Designing a nanobody against an Actinomycetes DUF192 domain-containing protein

Target sequence: MRRMALVGLVVLALAACANGGEPIHGAAGNRILVRIRTAGGTIELQDLQVARTSEAQAHGLMGRTSLPPDGGMAFVFDQETTAAFWMKDTLIPLSILFWQGDGRIIDILDMRPCREDPCPVYRASAPYVGAIEMSRGAFERLGVEVGDTLEYRLLSE

Starting nanobody: EVQLQASGGGLVQAGGSLRLSCAASGRLSPFSVEAWFRQAPGKEREFVTAIILLNGSTSYTDSVKGRFTISRDNAKNTVYLEMNSLKPEDTAVYYCATFSVVTALDEFSPEYFLYWGQGTQVTVSS

Computed backbone of the complex, before any changes:
């Protein structure tokens, strides 16, 4: 029954498969390669999960108790957005960066776990097309700063 | 930028009904939350109801449950508030508001909302 709230737009291509009612499993297997050009050189992030569908994006990293050192989640939006991020029920401290369509990173914010209302919302300073959440301190360790240039490639169907 | 236009207020007798509308002129993302707030004279603006575009989830403050219904017409980019069994205590200026948030939300503080419509007055006479 939890197969998926993927029934919406995502399943249009799969009408021929005919297993009926089972949620799509494929969104959990999506991969992304991210490269960031920093003052200290180019870094690559290969261990990020990617949230491409609105449903995956709404779930985010809720309930996680740890991440690998270079792990996290990339959020890739079809259109420019001003959507805020909320840390309710996120159990570990995170940092988030936001980038615009030309790849420029415009904000990097630290976000605290929140278990009791009211929880703060976190916003980019301008509309953006993507975001990456990692453990707090990871962007500093990697030398990533506002103004750096981000490129990515999606590696799954 | 989103602009919101609220309408449908008026004077109604207790026990009556009204339907409020809030038309959005800008593009809303699937992460949009559309809400109604109200402000009675001398009181703080309070949450009434919200709908989340992504999955159609709705929330209501306790005092309106069973009497008010929020709904949305996606083709018209308009949210509605059906108000039934109106009481004098429902007298207020009603505001529609929206903002976008990526994760699930179960609290609707006014300070989260970036775009606000002009108010529409609802007066319920006894």
């Amino acid at each position: 029954m939890r197969r998926m709230a993927l029934v919406g737009l995502v399943v249009l291509a799969l009408a021929a498969c005919a297993n009926g009612g089972e949620p799509i499993h494929g969104a959990a297997g999506n991969r992304i390669l991210v490269r960031i050009r920093t003052a200290g050189g180019t870094i690559e992030l290969q261990d990020l999960q990617v949230a491409r569908t609105s449903e995956a994006q709404a779930h985010g990293l809720m309930g996680r108790t740890s991440l690998p050192p270079d792990g996290g989640m990339a959020f890739v939006f079809d259109q420019e957005t001003t959507a805020a991020f909320w840390m309710k029920d996120t159990l570990i401290p995170l940092s988030i960066l936001f980038w615009q369509g030309d790849g420029r990173i415009i904000d990097i914010l630290d976000m605290r776990p929140c278990r009791e209302d009211p929880c703060p919302v976190y916003r980019a300073s301008a509309p953006y097309v993507g975001a990456i959440e990692m453990s707090r301190g990871a962007f500093e360790r990697l030398g990533v700063e506002v103004g750096d240039t981000l490129e990515y490639r999606l590696l799954s169907e | 930028e989103v602009q919101l236009q609220a309408s449908g207020g008026g004077l109604v007798q207790a026990g009556g009904s009204l339907r409020l509308s809030c038309a959005a002129s800008g593009r809303l993302s699937p992460f949009s939350v559309e809400a109604w707030f109200r402000q009675a004279p001398g009181k703080e603006r309070e949450f009434v109801t919200a709908i989340i575009l992504l999955n159609g989830s709705t929330s209501y403050t306790d005092s309106v449950k069973g009497r008010f219904t929020i709904s949305r017409d996606n083709a018209k980019n308009t949210v509605y508030l059906e108000m039934n069994s109106l009481k004098p205590e429902d007298t207020a200026v009603y505001y529609c508001a929206t903002f976008s948030v990526v994760t699930a939300l179960d609290e609707f503080s006014p300070e989260y909302f970036l775009y606000w419509g002009q108010g529409t007055q609802v007066t319920v006479s006894s």

The starting binder, numbered sequentially along its chain, sits on the target mainly through CDR3. Its Ser100 and Val102 form backbone hydrogen bonds with Ala84 in a target strand, while its Tyr112 reaches target Cys119, Val121 and Arg123. Binder Phe31 in CDR1 and Leu54 in CDR2 meet a target helix at Ser54. All structures and outcomes here are computed predictions, and real binding may differ.

Each step edits the binder and is compared with the best design so far.

1. Problem: Thr103 in CDR3 hydrogen-bonds to the backbone of target Trp86. Is the Thr103Gly variant predicted to hold the target as well as before? Solution: Yes, and even better. Gly103 only brushes target Ala58 and Trp86, but binder Val102 gains a backbone hydrogen bond with Trp86. Removing the side chain probably lets the backbones pair more closely. The edit is kept.

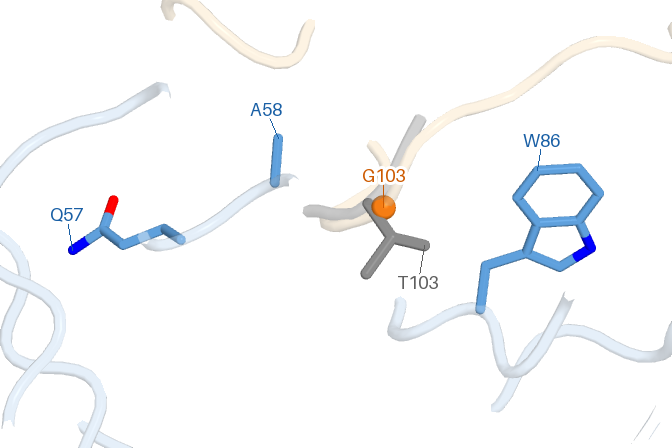
Thr103Gly near target Gln57, Ala58 and Trp86, with the old side chain gray, the new one orange and target residues blue. Only one of the repeated predictions is pictured each time, with dashes for its possible hydrogen bonds; a bond that most other predictions lack is treated as absent in the text.

2. Problem: In CDR3, Ala104 grazes target Ala58 and Trp86, and Asp106 forms a salt bridge with target Lys88 near the like-charged Asp117. With Ala104Leu and Asp106Ala, does predicted binding drop? Solution: No, it holds about steady. Leu104 packs against target Ala58 and Met62, while Ala106 loses both the salt bridge and the repulsion. Gains and losses may cancel. Neither edit is kept.

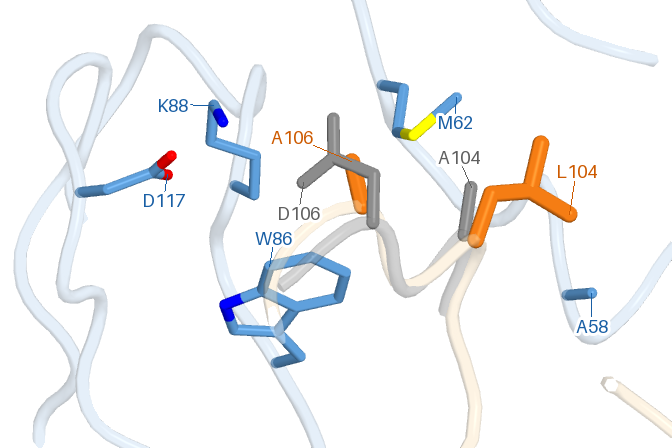
Ala104Leu and Asp106Ala with target Ala58, Met62, Trp86, Lys88 and Asp117.

3. Problem: Phe31 rests against target Ser54, Gln57 and Phe77. Would Phe31Leu be expected to outcompete the best design so far? Solution: Yes, by a wide margin. Leu31 trades target Phe77 for Ala58. Binder Gly103 gains a backbone hydrogen bond with Ala58, and binder Tyr112 a hydrogen bond to target Trp86. The smaller hydrophobic side chain seems to seat the binder better against the helix. The edit is kept.

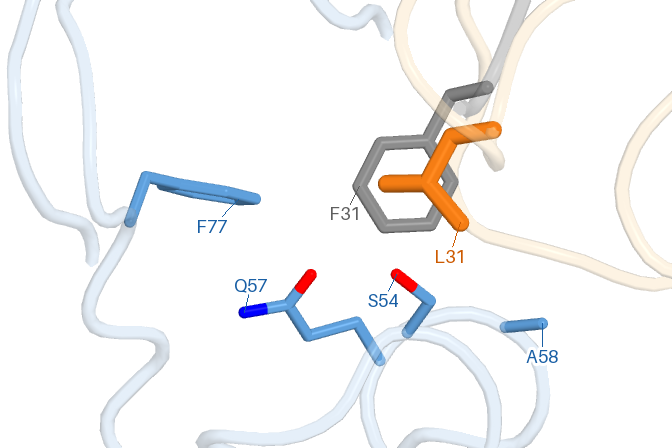
Phe31Leu with target Ser54, Gln57, Ala58 and Phe77.

4. Problem: Leu31 lies against target Ser54, Gln57 and Ala58. Is Leu31Gln likely to reinforce the modelled interaction? Solution: No, it likely undermines it severely. Gln31 makes only faint contact, the binder shifts, and its Gly103 loses the bond to target Ala58. A polar amide apparently cannot replace leucine's packing. Leu31 stays.

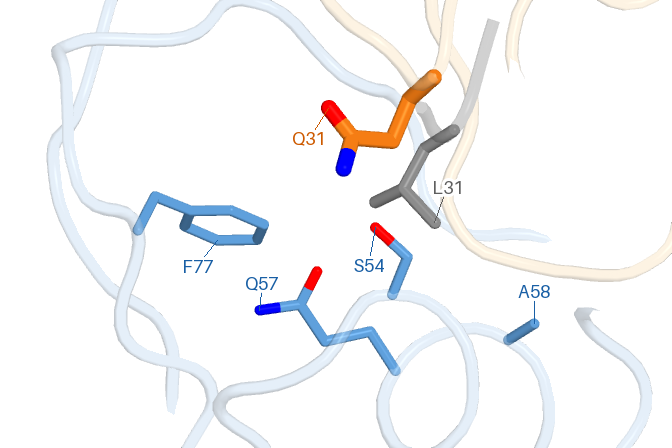
Leu31Gln with target Ser54, Gln57, Ala58 and Phe77.

5. Problem: Pro30 in CDR1 touches target Ser54, and Leu105 in CDR3 touches target Trp86. With Pro30Ser and Leu105Pro, is the predicted hold as good as before? Solution: No, it is weaker. Ser30 hydrogen-bonds to Ser54 and Pro105 still meets Trp86, but binder Ala104 loses target Met62 and binder Tyr112 loses its bond to Trp86. Moving prolines may reshape the loops, though either edit could be responsible. Both are dropped.

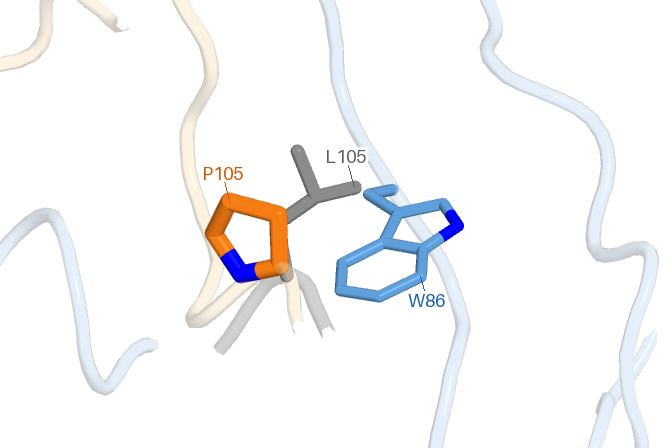
Leu105Pro beside target Trp86.

6. Problem: Leu105 packs against the ring of target Trp86. Judge Leu105Gln alone: does computed binding drop? Solution: Yes, it drops. Gln105 finds no stable partner, and the same contacts of binder Ala104 and Tyr112 disappear. Leucine's nonpolar cover over the ring probably steadies the surrounding loop. Leu105 stays.

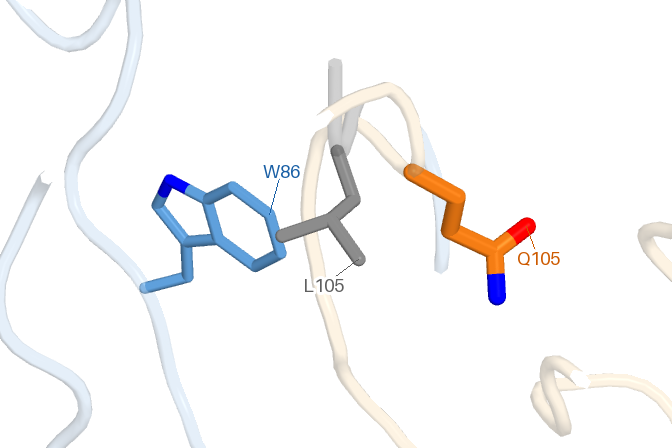
Leu105Gln beside target Trp86.

7. Problem: Leu114 in CDR3 leans on target Thr82. Would Leu114Ala be predicted to outcompete the best design so far? Solution: No, plausibly it would lose. Ala114 leaves Thr82 and only skims target Arg123, so a methyl group seems too short to pack here. Leu114 stays.

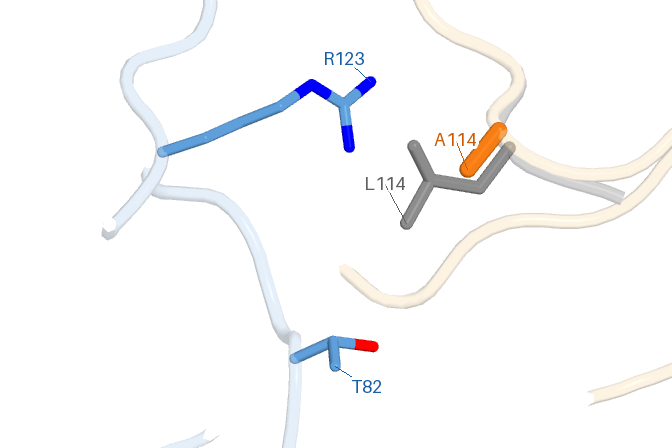
Leu114Ala with target Thr82 and Arg123.

8. Problem: Phe99 in CDR3 packs against target Ala84. Is Phe99Asn expected to reinforce the interaction? Solution: No, it likely does major damage. The model can no longer place the binder reliably. The ring may both cover Ala84 and brace the loop, which a small polar residue would do poorly. Phe99 stays.

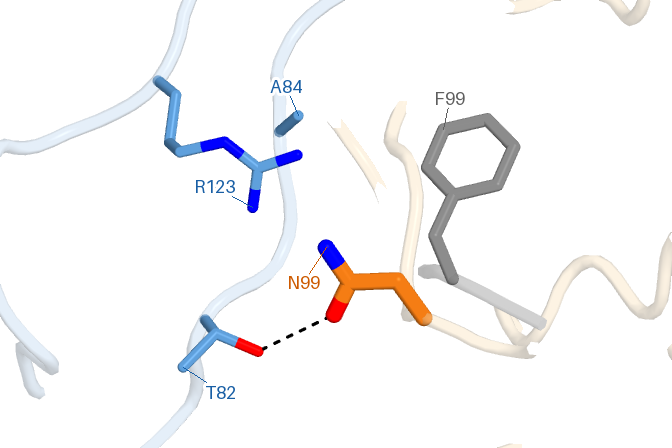
Phe99Asn with target Thr82, Ala84 and Arg123.

9. Problem: Leu31 contacts the target helix, and Leu114 contacts target Thr82. With Leu31Tyr and Leu114Thr, does the modelled binder hold on as well as before? Solution: No, far less well. Tyr31 hydrogen-bonds to target Gln57 and reaches Phe77 and Ala83, while Thr114 hydrogen-bonds to target Arg123. However, the bonds from binder Gly103 and Tyr112 gained in step 3 vanish. An aromatic at 31 may again hinder seating, although the edits cannot be separated. Both are dropped.

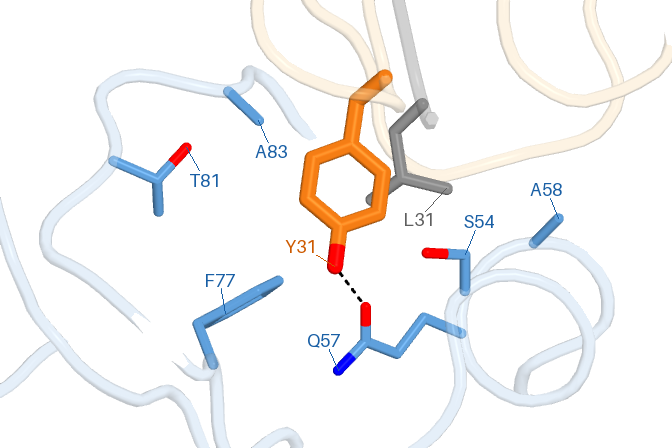
Leu31Tyr with target Ser54, Gln57, Ala58, Phe77 and Ala83.

10. Problem: Phe113 in CDR3 has only glancing contact with target Arg123. Does predicted binding drop with Phe113Leu? Solution: Yes, steeply. No dependable binding arrangement emerges. Target contacts do not explain this; the ring perhaps supports the fold of CDR3. Phe113 stays.

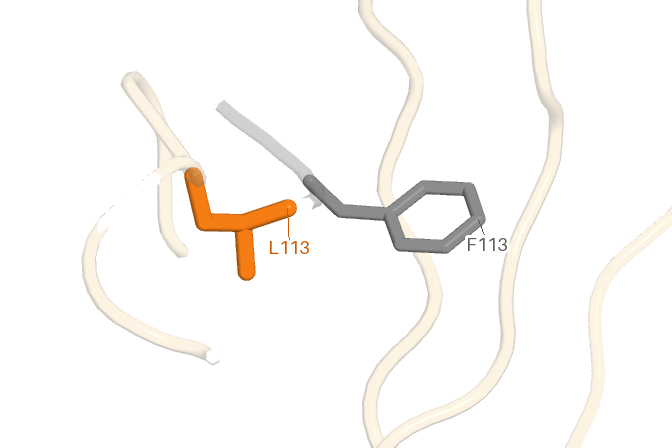
Phe113Leu, with no target residue near enough to be drawn.

11. Problem: Ser109 in CDR3 just brushes target Pro118. Would Ser109Gly be expected to outcompete the best design so far? Solution: No, it would plausibly lose. Gly109 has no lasting target contact, the binder moves, and its Tyr112 loses the bond to target Trp86. Glycine may loosen this stretch too much. Ser109 stays.

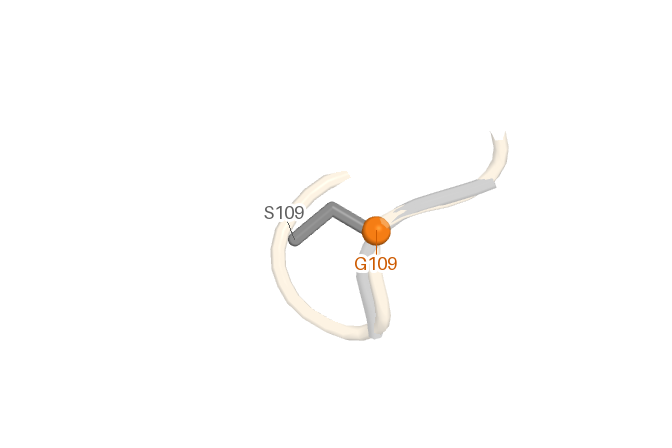
Ser109Gly, with the old binder laid onto the new pose and no target residue near enough to be drawn.

12. Problem: Val102 packs against target Phe75 and Phe85, and its backbone pairs with target Ala84 and Trp86. Is Val102Leu likely to reinforce the predicted interaction? Solution: No, it likely undermines it. Leu102 keeps these contacts and adds target Gln57, Phe77 and Ala83, but binder Leu31 loses Gln57. The longer side chain may crowd a site that valine already fits. Val102 stays.

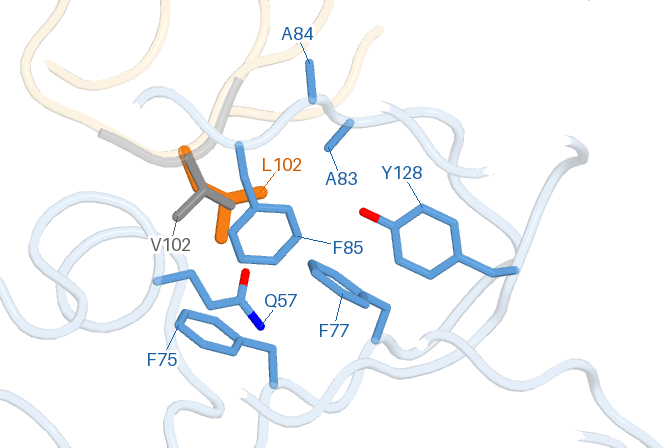
Val102Leu among target Gln57, Phe75, Phe77, Ala83, Ala84 and Phe85.

13. Problem: Tyr112 hydrogen-bonds to target Trp86 and the Cys119 backbone, packs on Val121, and bonds through its own backbone to Arg123. Is Tyr112Asp predicted to hold on as well as before? Solution: No, much less well. Only the bond to Arg123 survives, and the binder shifts. Aspartate presumably lacks both the reach and the packing surface of tyrosine. Tyr112 stays.

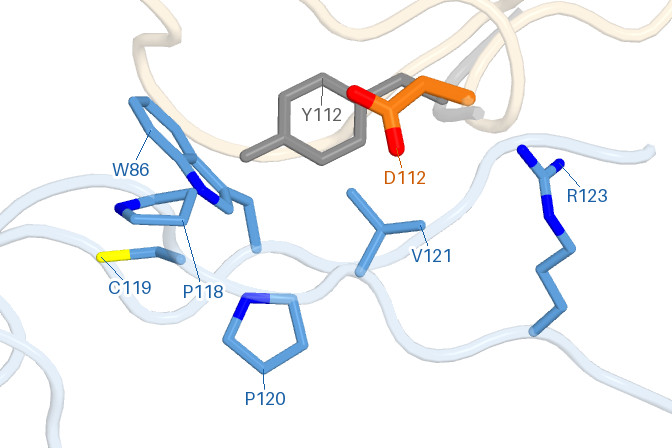
Tyr112Asp with target Trp86, Cys119, Val121 and Arg123.

14. Problem: Binder Leu54 touches target Ser54 and Glu55, and binder Leu114 touches target Thr82. Judge Leu54Lys with Leu114Asp: does modelled binding drop? Solution: Yes, it drops. Lys54 forms a salt bridge with target Glu55 and Asp114 another with target Arg123, but binder Pro30 and Leu31 lose packing on the helix. Charge pairs, costly to strip of water, may not repay that loss. Neither edit can be singled out, and both are dropped.

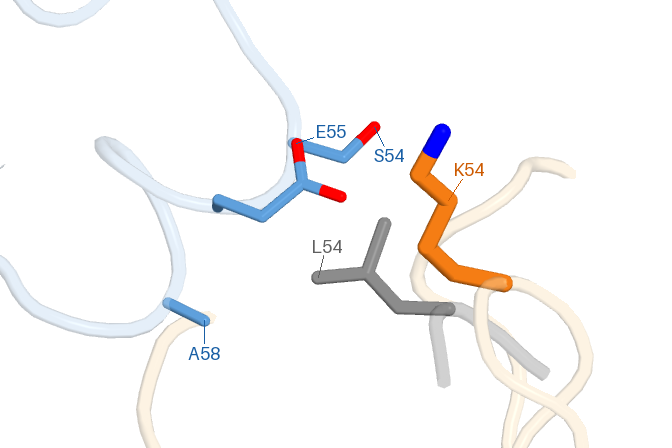
Binder Leu54Lys with target Ser54, Glu55 and Ala58.

15. Problem: Ala104 now touches target Met62, and Asp106 pairs with target Lys88. Would Ala104Ile with Asp106Thr be predicted to outcompete the best design so far? Solution: Yes, plausibly it would. Ile104 packs against both target Ala58 and Met62, while Thr106 only grazes target Trp86 and Lys88. Added hydrophobic packing may outweigh the lost salt bridge, but the similar pair in step 2 brought no clear gain, and neither edit is tested alone. Both are kept.

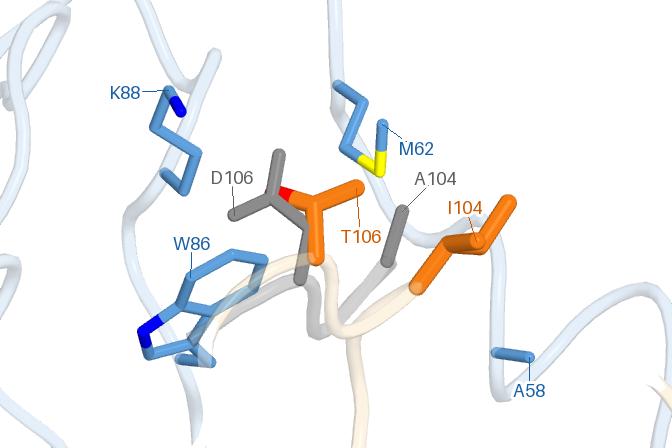
Ala104Ile and Asp106Thr with target Ala58, Met62, Trp86 and Lys88.

16. Problem: Tyr112 spans target Trp86, Cys119, Val121 and Arg123, while Leu114 now only skims target Thr82 and Arg123. Are Tyr112Leu and Leu114Ser expected to reinforce the interaction? Solution: No, they likely weaken it. Leu112 keeps Val121 and Arg123 but has no hydroxyl to bond with Trp86 or Cys119, and Ser114 scarcely reaches Arg123. Either change may contribute. Both are dropped.

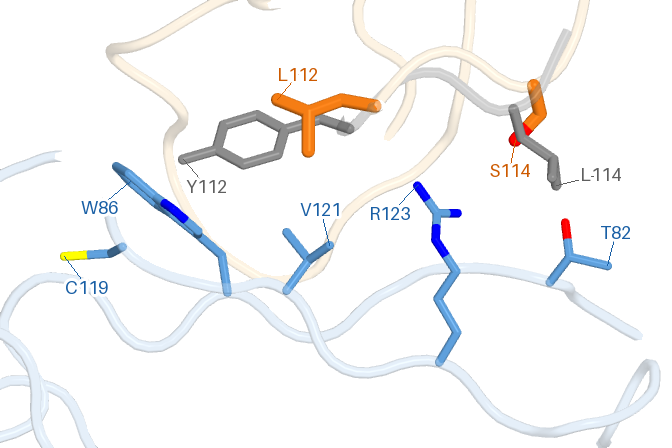
Tyr112Leu and Leu114Ser with target Thr82, Trp86, Cys119, Val121 and Arg123.

The best design overall comes from step 15 and carries Phe31Leu, Thr103Gly, Ala104Ile and Asp106Thr. Its interface is modelled with confidence, and it is predicted to bind far better than the start.

Final nanobody: EVQLQASGGGLVQAGGSLRLSCAASGRLSPLSVEAWFRQAPGKEREFVTAIILLNGSTSYTDSVKGRFTISRDNAKNTVYLEMNSLKPEDTAVYYCATFSVVGILTEFSPEYFLYWGQGTQVTVSS

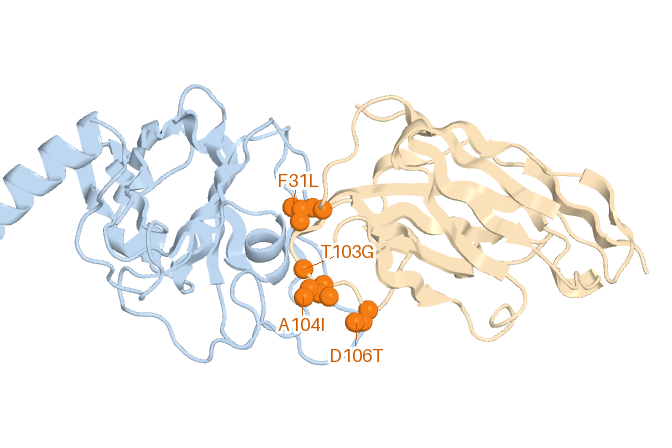
The final complex, with the target pale blue, the binder pale orange and side chains that differ from the start as orange spheres.

The predictions favor a binder whose CDR3 backbone pairs with target Ala84 and Trp86, with valine at binder position 102 against target Phe75 and Phe85, and glycine at 103. Against the target helix they favor leucine at 31 and, as a pair, isoleucine at 104 with threonine at 106. They also favor keeping binder Leu105 on target Trp86, binder Tyr112 between target Trp86 and Cys119, and the binder's Phe99, Ser109, Phe113 and Leu114, some of which may mainly shape the loop.

They disfavor aromatics at binder position 31, extra length at 102, and polar replacements at 31, 99 or 105. New salt bridges and side-chain hydrogen bonds bring no predicted gain in variants that also lose the close fit against the target helix or Trp86.